Researcher: The target is the Type I restriction enzyme R protein N-terminal domain-containing protein from Bacteroidetes bacterium 4572_128.

Target sequence: MEKVFSKKYSFKIKKENGKKYIFDFIRKKFVLLTPEEFARQNVIKFLVYEKNYSPNLIKIETSFKINNLRKRADILVFNNKGEAVLLVECKAPYLKLTKKVIEQIAIYNLKLNVKELLISNGIVHYFCKMKNEK

Starting minibinder: MLRASKVLSKGGYRLSYRIKLKKLKDGIFEVQQEIEEEEDEEEEEEEEELEEIEEELQEEIGEFAMEALSLMDELEEEQ

Predicted starting complex, target first:
Amino acid sequence: MEKVFSKKYSFKIKKENGKKYIFDFIRKKFVLLTPEEFARQNVIKFLVYEKNYSPNLIKIETSFKINNLRKRADILVFNNKGEAVLLVECKAPYLKLTKKVIEQIAIYNLKLNVKELLISNGIVHYFCKMKNEK
Amino acid sequence: MLRASKVLSKGGYRLSYRIKLKKLKDGIFEVQQEIEEEEDEEEEEEEEELEEIEEELQEEIGEFAMEALSLMDELEEEQ
């Protein structure tokens, strides 16, 4: 398990009708700002700027099907062959990401056959390499 | 422009968080955040104890970050 802290990023926020919205440059629109959404936008910038994933291969709040179960992912990253290579789970910034919690999330997602999992609260990013044998 | 920062340290582990809020125009803001970690390897904390310290400080930083975003209301009041 690898730990990386978030880097210096800028975000554009719009306040309208007493609600706050944050700009999402993948979906190209303002979306409602929640604690979890702030974390998600941090992760998106990290994926694009630090890990060099193509924005066109990043899908946000998307559904996919595995073993006849429909599953929803916070962020899913694909390779050019259309295969999912990274699954992301976003939590609110104030939620404690203990080692035990991260392991439980990793175990829960073992069946998805995605090689890598990123768990983040937007402050710190935890990378887990997934192995099908467990 | 408003700036807020918090520096937390415990057991040889230090986290600093900075956030800057800038009003671009009516109802539009730019928010910039930066996080820095520093760990003193000469302090002999057990691995589990250090992990608990890190988790506690990270939680506090996350709470501060969310509170700092509310500073946008102050920027609008200064039109």

Modeller: Every structure and outcome here is a computed prediction, with no experimental confirmation.

Researcher: Does M72I weaken predicted binding?

Modeller: No, it strengthens it greatly, and this variant becomes the baseline. On the binder's helix, Ile72 rests against target Ile13 and Lys20, as methionine did. The stiffer, branched side chain may fit there more snugly. Contacts also shift along the binder's third strand, where Gln33 trades target Phe38 for Phe11, so the cause is uncertain.

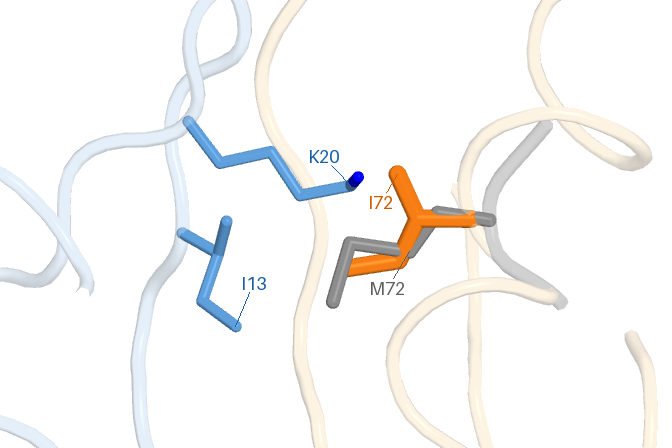
M72I beside target Ile13 and Lys20, with the old side chain gray, the new one orange and target residues blue. Here and below, any dashes link polar atoms that lie close in one sampled model; only those that persist from model to model count as bonds in the text.

Researcher: Might the E44G variant bind more poorly?

Modeller: No, predicted binding is similar, and the baseline stays. Neither glutamate nor glycine at this binder loop position keeps contact with the target.

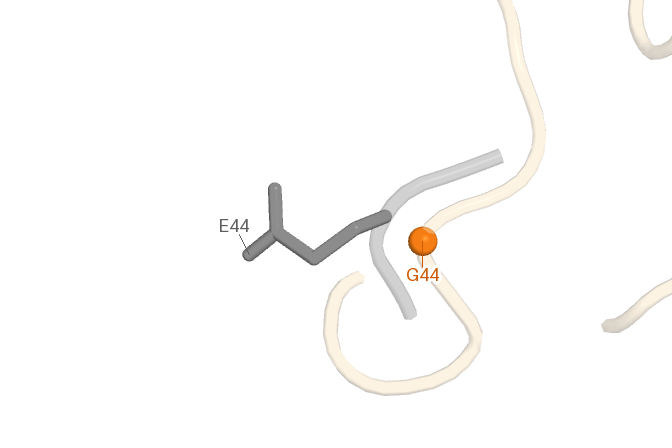
E44G, with no target residue close enough to draw.

Researcher: Gain, loss or no change from V31I, E54D and S70T?

Modeller: A predicted loss. Binder Ile31 keeps the backbone hydrogen bond to target Phe11, and Asp54 keeps the salt bridge to target Lys3, while Thr70 loses a faint contact with target Lys20. Elsewhere, helix contacts with target Phe5 and Tyr94 disappear as new hydrogen bonds form. No single mutation can be blamed.

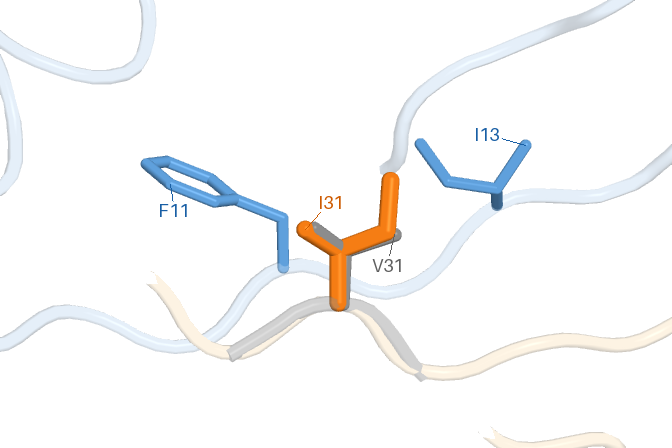
V31I with target Phe11 and Ile13.

Researcher: Does E30N make this a weaker binder?

Modeller: Yes, it is predicted to be weaker. Both side chains, on the third strand, only graze target Ser10 and Phe11, so the contacts don't explain it. Losing a negative charge near a lysine-rich stretch of the target may matter.

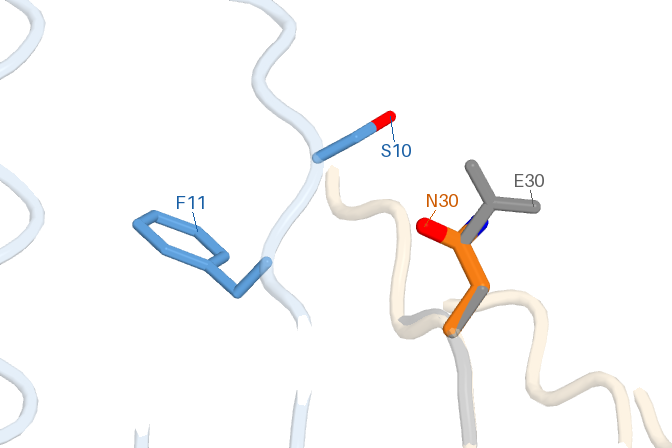
E30N with target Ser10 and Phe11.

Researcher: Might E37V, Q58R and M66R together give poorer binding?

Modeller: Yes, far poorer binding is expected. Binder Val37 still meets target Phe5, but Arg58 exchanges packing against target Phe5 and Val124 for hydrogen bonds to Leu97 and Tyr126. Where binder Met66 covered target Pro35, Phe38, Pro93 and Tyr94, arginine reaches only Tyr94. Positive charges probably suit these hydrophobic patches badly, though the mutations' effects can't be separated.

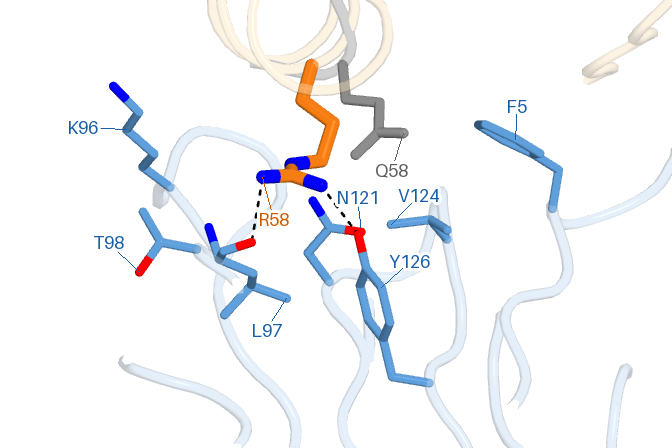
Q58R among target residues including Phe5, Leu97, Val124 and Tyr126.

Researcher: Gain, loss or no change from K20V?

Modeller: No predicted change, so it isn't kept. On the binder's second strand, neither lysine nor valine engages the target consistently.

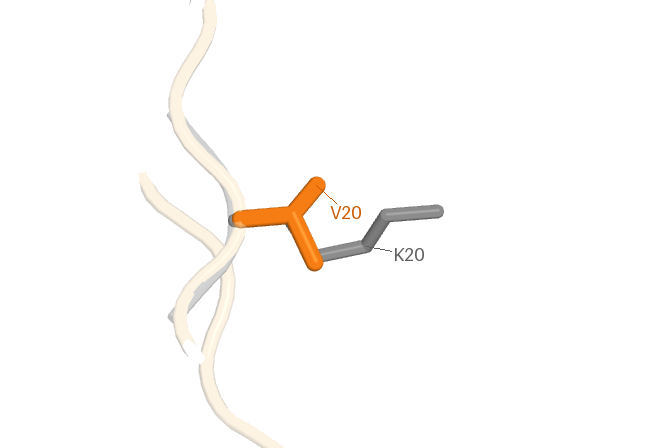
K20V, with no target residue near enough to show.

Researcher: Do E37H, E59Q and M66W weaken binding?

Modeller: No, predicted binding is stronger, and all three join M72I in the baseline. Binder His37 lies against target Phe5, as glutamate did. Binder Gln59 gives up a salt bridge to target Lys96, but packs against it and hydrogen-bonds to the backbone of target Tyr94. Binder Trp66 keeps target Pro35, Phe38 and Tyr94, leaves Pro93, and adds Leu33 and Thr34. The broader ring or the new hydrogen bond could help, but neither is isolated.

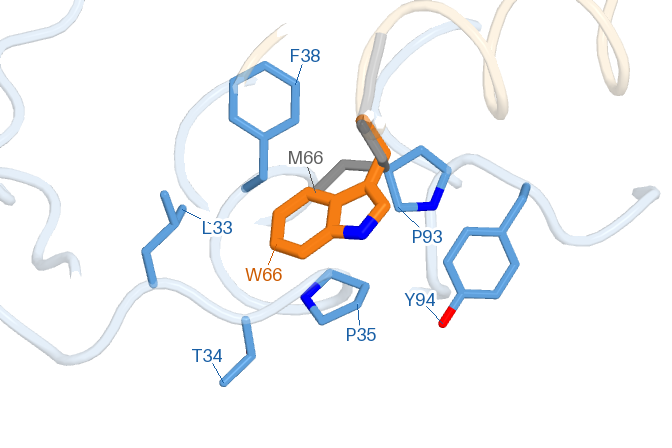
M66W with target Leu33, Thr34, Pro35, Phe38, Pro93 and Tyr94.

Researcher: Might the variant with F29L, E34F and W66F bind more poorly?

Modeller: Yes, much poorer binding is expected. Binder Leu29 retains the backbone bond to target Ile13, and Phe34 still touches target Lys8. The smaller Phe66 loses target Leu33 and Tyr94 while picking up Pro93. Binder Gly27 also loses its backbone bond to target Lys15. The damage could lie in the helix, the strand or both.

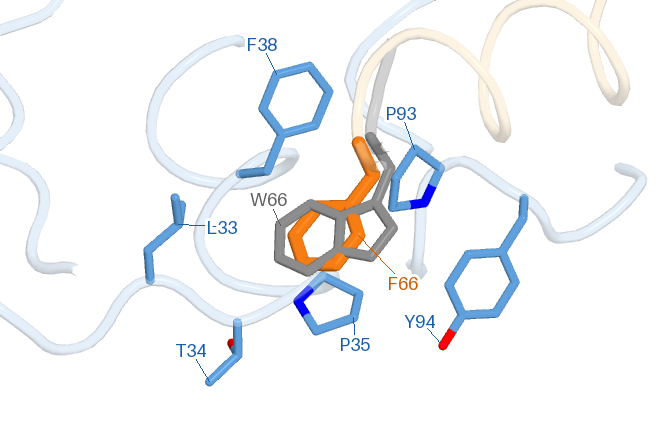
W66F with target Leu33, Thr34, Pro35, Phe38, Pro93 and Tyr94.

Researcher: Gain, loss or no change from I28T?

Modeller: No real change is predicted, and the baseline stands. Binder Ile28 touches target Lys12 and Lys14, whereas threonine keeps only Lys12. The neighbouring backbone bond to target Lys15 also goes, suggesting that these two contacts are dispensable.

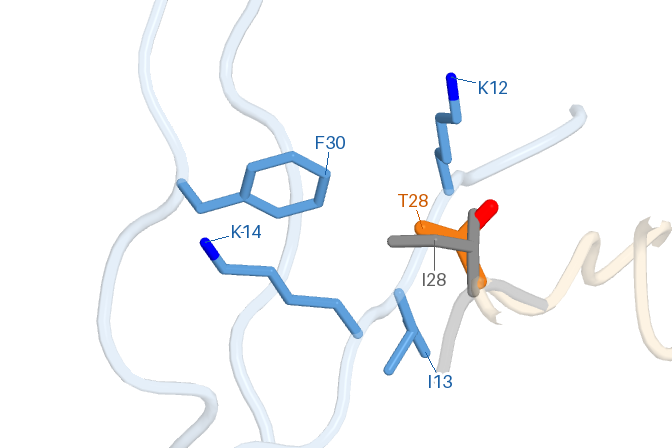
I28T with target Lys12, Ile13, Lys14 and Phe30.

Researcher: Do G27Q, I28Y and Q33W make a weaker binder?

Modeller: Yes, far weaker in the prediction, which no longer places the binder reliably. In the baseline, binder Gly27 and Ile28 meet the target's lysines, while Gln33 pairs with the backbone of target Tyr9 and hydrogen-bonds to target Asn42. Larger residues might disrupt this strand pairing, but the new contacts are unknown.

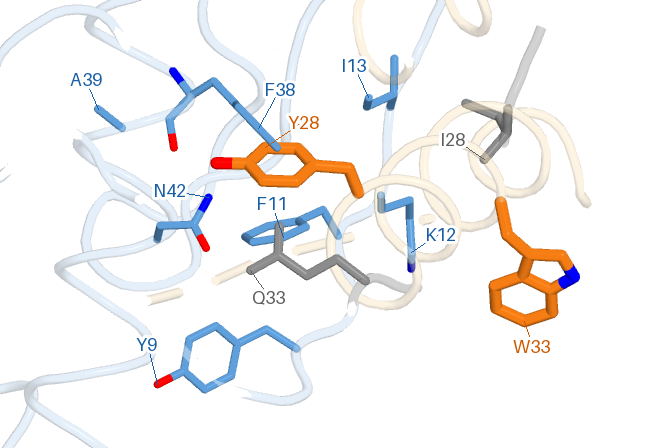
I28Y and Q33W laid onto the baseline pose, near target Tyr9, Phe11, Lys12, Phe38 and Asn42.

Researcher: Might I28T, E63Y and W66M reduce binding?

Modeller: No, modelled binding is similar, and none is carried forward. Binder Thr28 here touches both target Lys12 and Lys14, and Tyr63 leans on target Tyr94 as glutamate did. Binder Met66 gives up target Leu33 and Thr34 and regains Pro93. In this combination, methionine seems an adequate substitute for tryptophan.

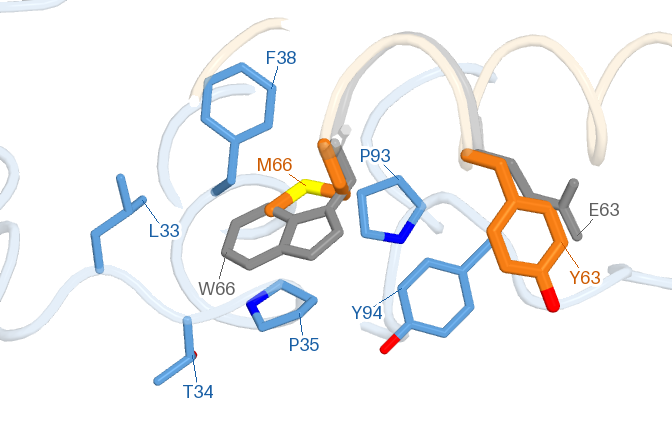
W66M and E63Y with target residues including Pro35, Phe38, Pro93 and Tyr94.

Researcher: Gain, loss or no change from E30Q, Q33T and W66M?

Modeller: No predicted change, so the baseline holds. Binder Gln30 gains a hydrogen bond to target Ser10. Binder Thr33 loses the bond to target Asn42 but preserves backbone pairing with Tyr9, and Met66 resumes its earlier contacts. Unless the mutations offset one another, neither that lost bond nor the charge at binder position 30 is essential.

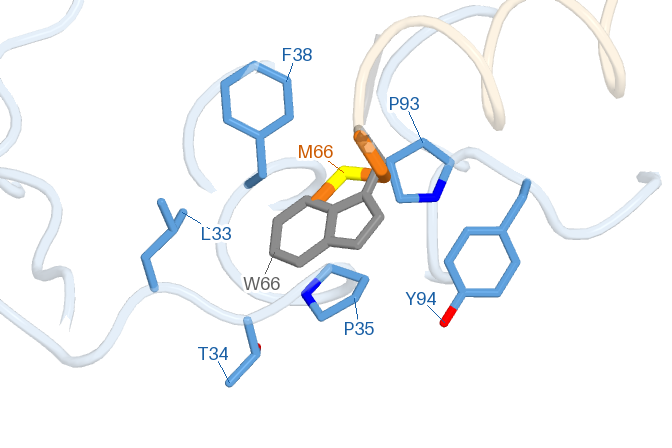
W66M with target Leu33, Thr34, Pro35, Phe38, Pro93 and Tyr94.

Researcher: Do L8V, E56D and A65M weaken binding?

Modeller: No, predicted binding is about the same, and they aren't kept. Binder position 8 stays off the interface, while Asp56 turns a glancing contact with target Lys96 into a salt bridge. Binder Met65 presses against target Phe38, Pro93 and Ile123, a patch alanine hardly reaches. Contacts lost elsewhere may cancel these additions.

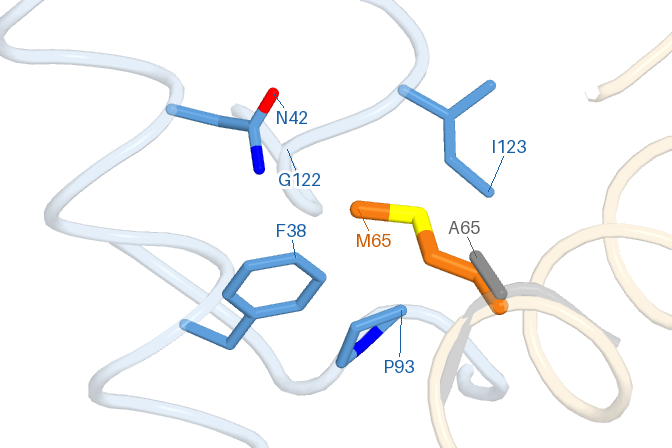
A65M with target Phe38, Asn42, Pro93, Gly122 and Ile123.

Researcher: Might the variant with Q32K, E63Y and W66M bind less well?

Modeller: No, similar binding is expected, leaving the baseline in place. Binder Lys32, like glutamine, only brushes target Tyr9 and Ser10. Binder Tyr63 stays against target Tyr94, and Met66 again covers the target's proline and aromatic patch, which apparently accepts either methionine or tryptophan.

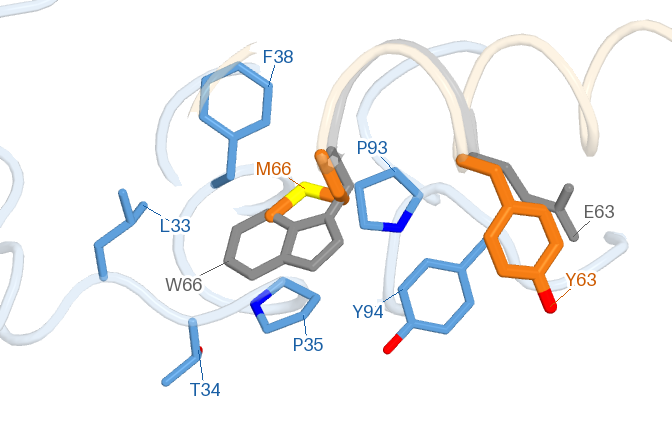
W66M and E63Y beside target residues including Pro35, Phe38 and Tyr94.

Researcher: Gain, loss or no change from A65M alone?

Modeller: No change is predicted, so alanine stays. Methionine again reaches target Phe38, Pro93 and Ile123, but binder Tyr17, Glu55 and Gln58 lose their respective contacts with target Ile123, Lys96 and Tyr126. The extra bulk seems to redistribute packing without improving it.

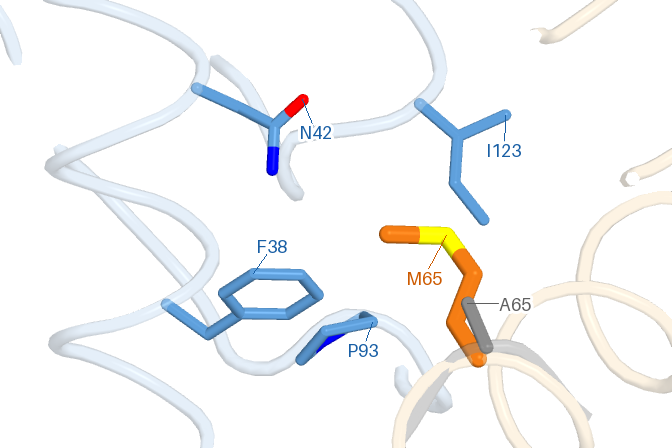
A65M with target Phe38, Asn42, Pro93 and Ile123.

Researcher: Does E43P make this a weaker binder?

Modeller: No, computed binding is essentially unchanged, and so the baseline remains. Neither residue holds on to the target, and this binder loop appears to tolerate proline's rigidity.

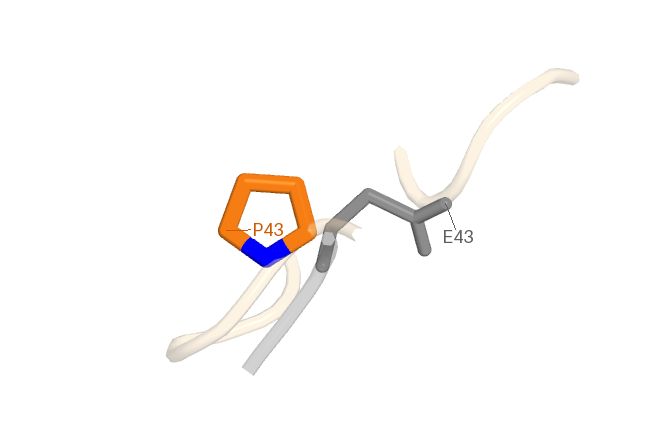
E43P, with no target residue within drawing distance.

Researcher: Might G27Q alone give poorer binding?

Modeller: Yes, far poorer binding is expected. Binder Gly27, in the loop before the third strand, makes a backbone hydrogen bond with target Lys15; with glutamine, no dependable arrangement of the complex emerges. Since I28T loses that bond harmlessly, the likelier explanation is that the loop needs a shape only glycine readily adopts. This mutation could also account for the loss seen alongside I28Y and Q33W.

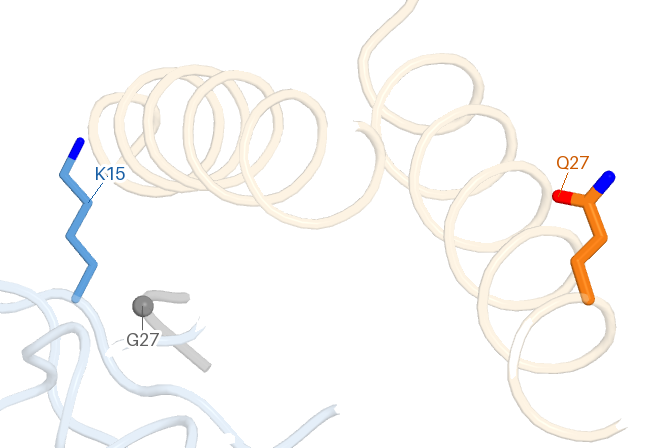
G27Q laid onto the baseline pose, beside target Lys15.

Researcher: Gain, loss or no change from V31I, I35L and D73M?

Modeller: A large predicted loss. Binder Ile31 and Leu35 preserve their predecessors' contacts, the latter with target Phe5, Ser6 and Ile123. Binder Met73 replaces salt bridges to target Lys15 and Lys20 with packing against both and Ile13, plus a backbone hydrogen bond. Meanwhile binder Ile72 loses target Ile13 and Lys20. Lost charge pairing and a displaced neighbour are plausible causes, although V31I also appears in an earlier losing variant.

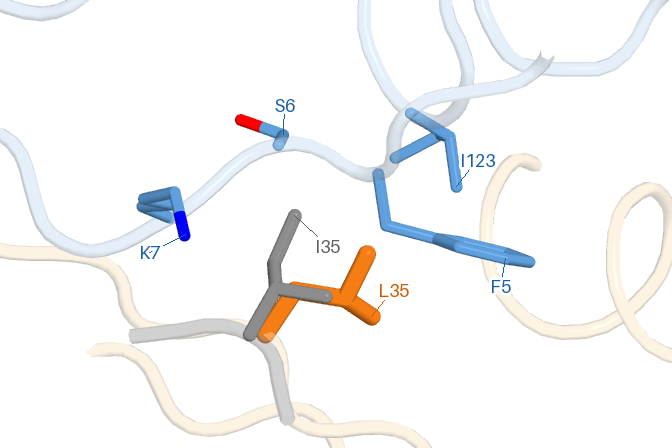
I35L with target Phe5, Ser6, Lys7 and Ile123.

Researcher: Which design is best overall?

Modeller: The baseline carrying M72I, E37H, E59Q and M66W, which has a confidently modelled interface and is predicted to bind far better than the starting design.

Final sequence: MLRASKVLSKGGYRLSYRIKLKKLKDGIFEVQQEIEHEEDEEEEEEEEELEEIEEELQQEIGEFAWEALSLIDELEEEQ

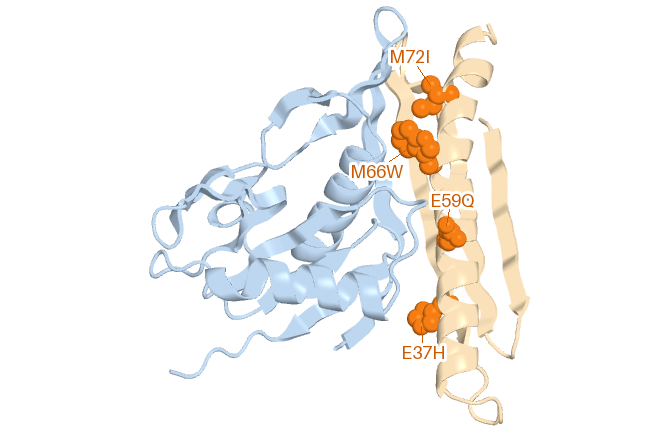
The final complex, with the target pale blue, the binder pale orange and the side chains of E37H, E59Q, M66W and M72I as orange spheres.

Researcher: What does this target want from a binder?

Modeller: The predictions favor a strand whose backbone at binder positions 29, 31 and 33 pairs with target Ile13, Phe11 and Tyr9, entered through a glycine at 27. On the helix, they favor isoleucine at 72 against target Ile13 and Lys20, and tryptophan or methionine at 66 over target Pro35, Phe38 and Tyr94. The best design also has neutral glutamines at 58 and 59, and acidic residues at 54, 73 and 76 facing target lysines.

They argue against G27Q and E30N individually and, less certainly, against mutations seen only in losing combinations, such as V31I, Q58R, M66R and D73M. Extra bulk at binder position 65 and mutations away from the interface bring no predicted benefit.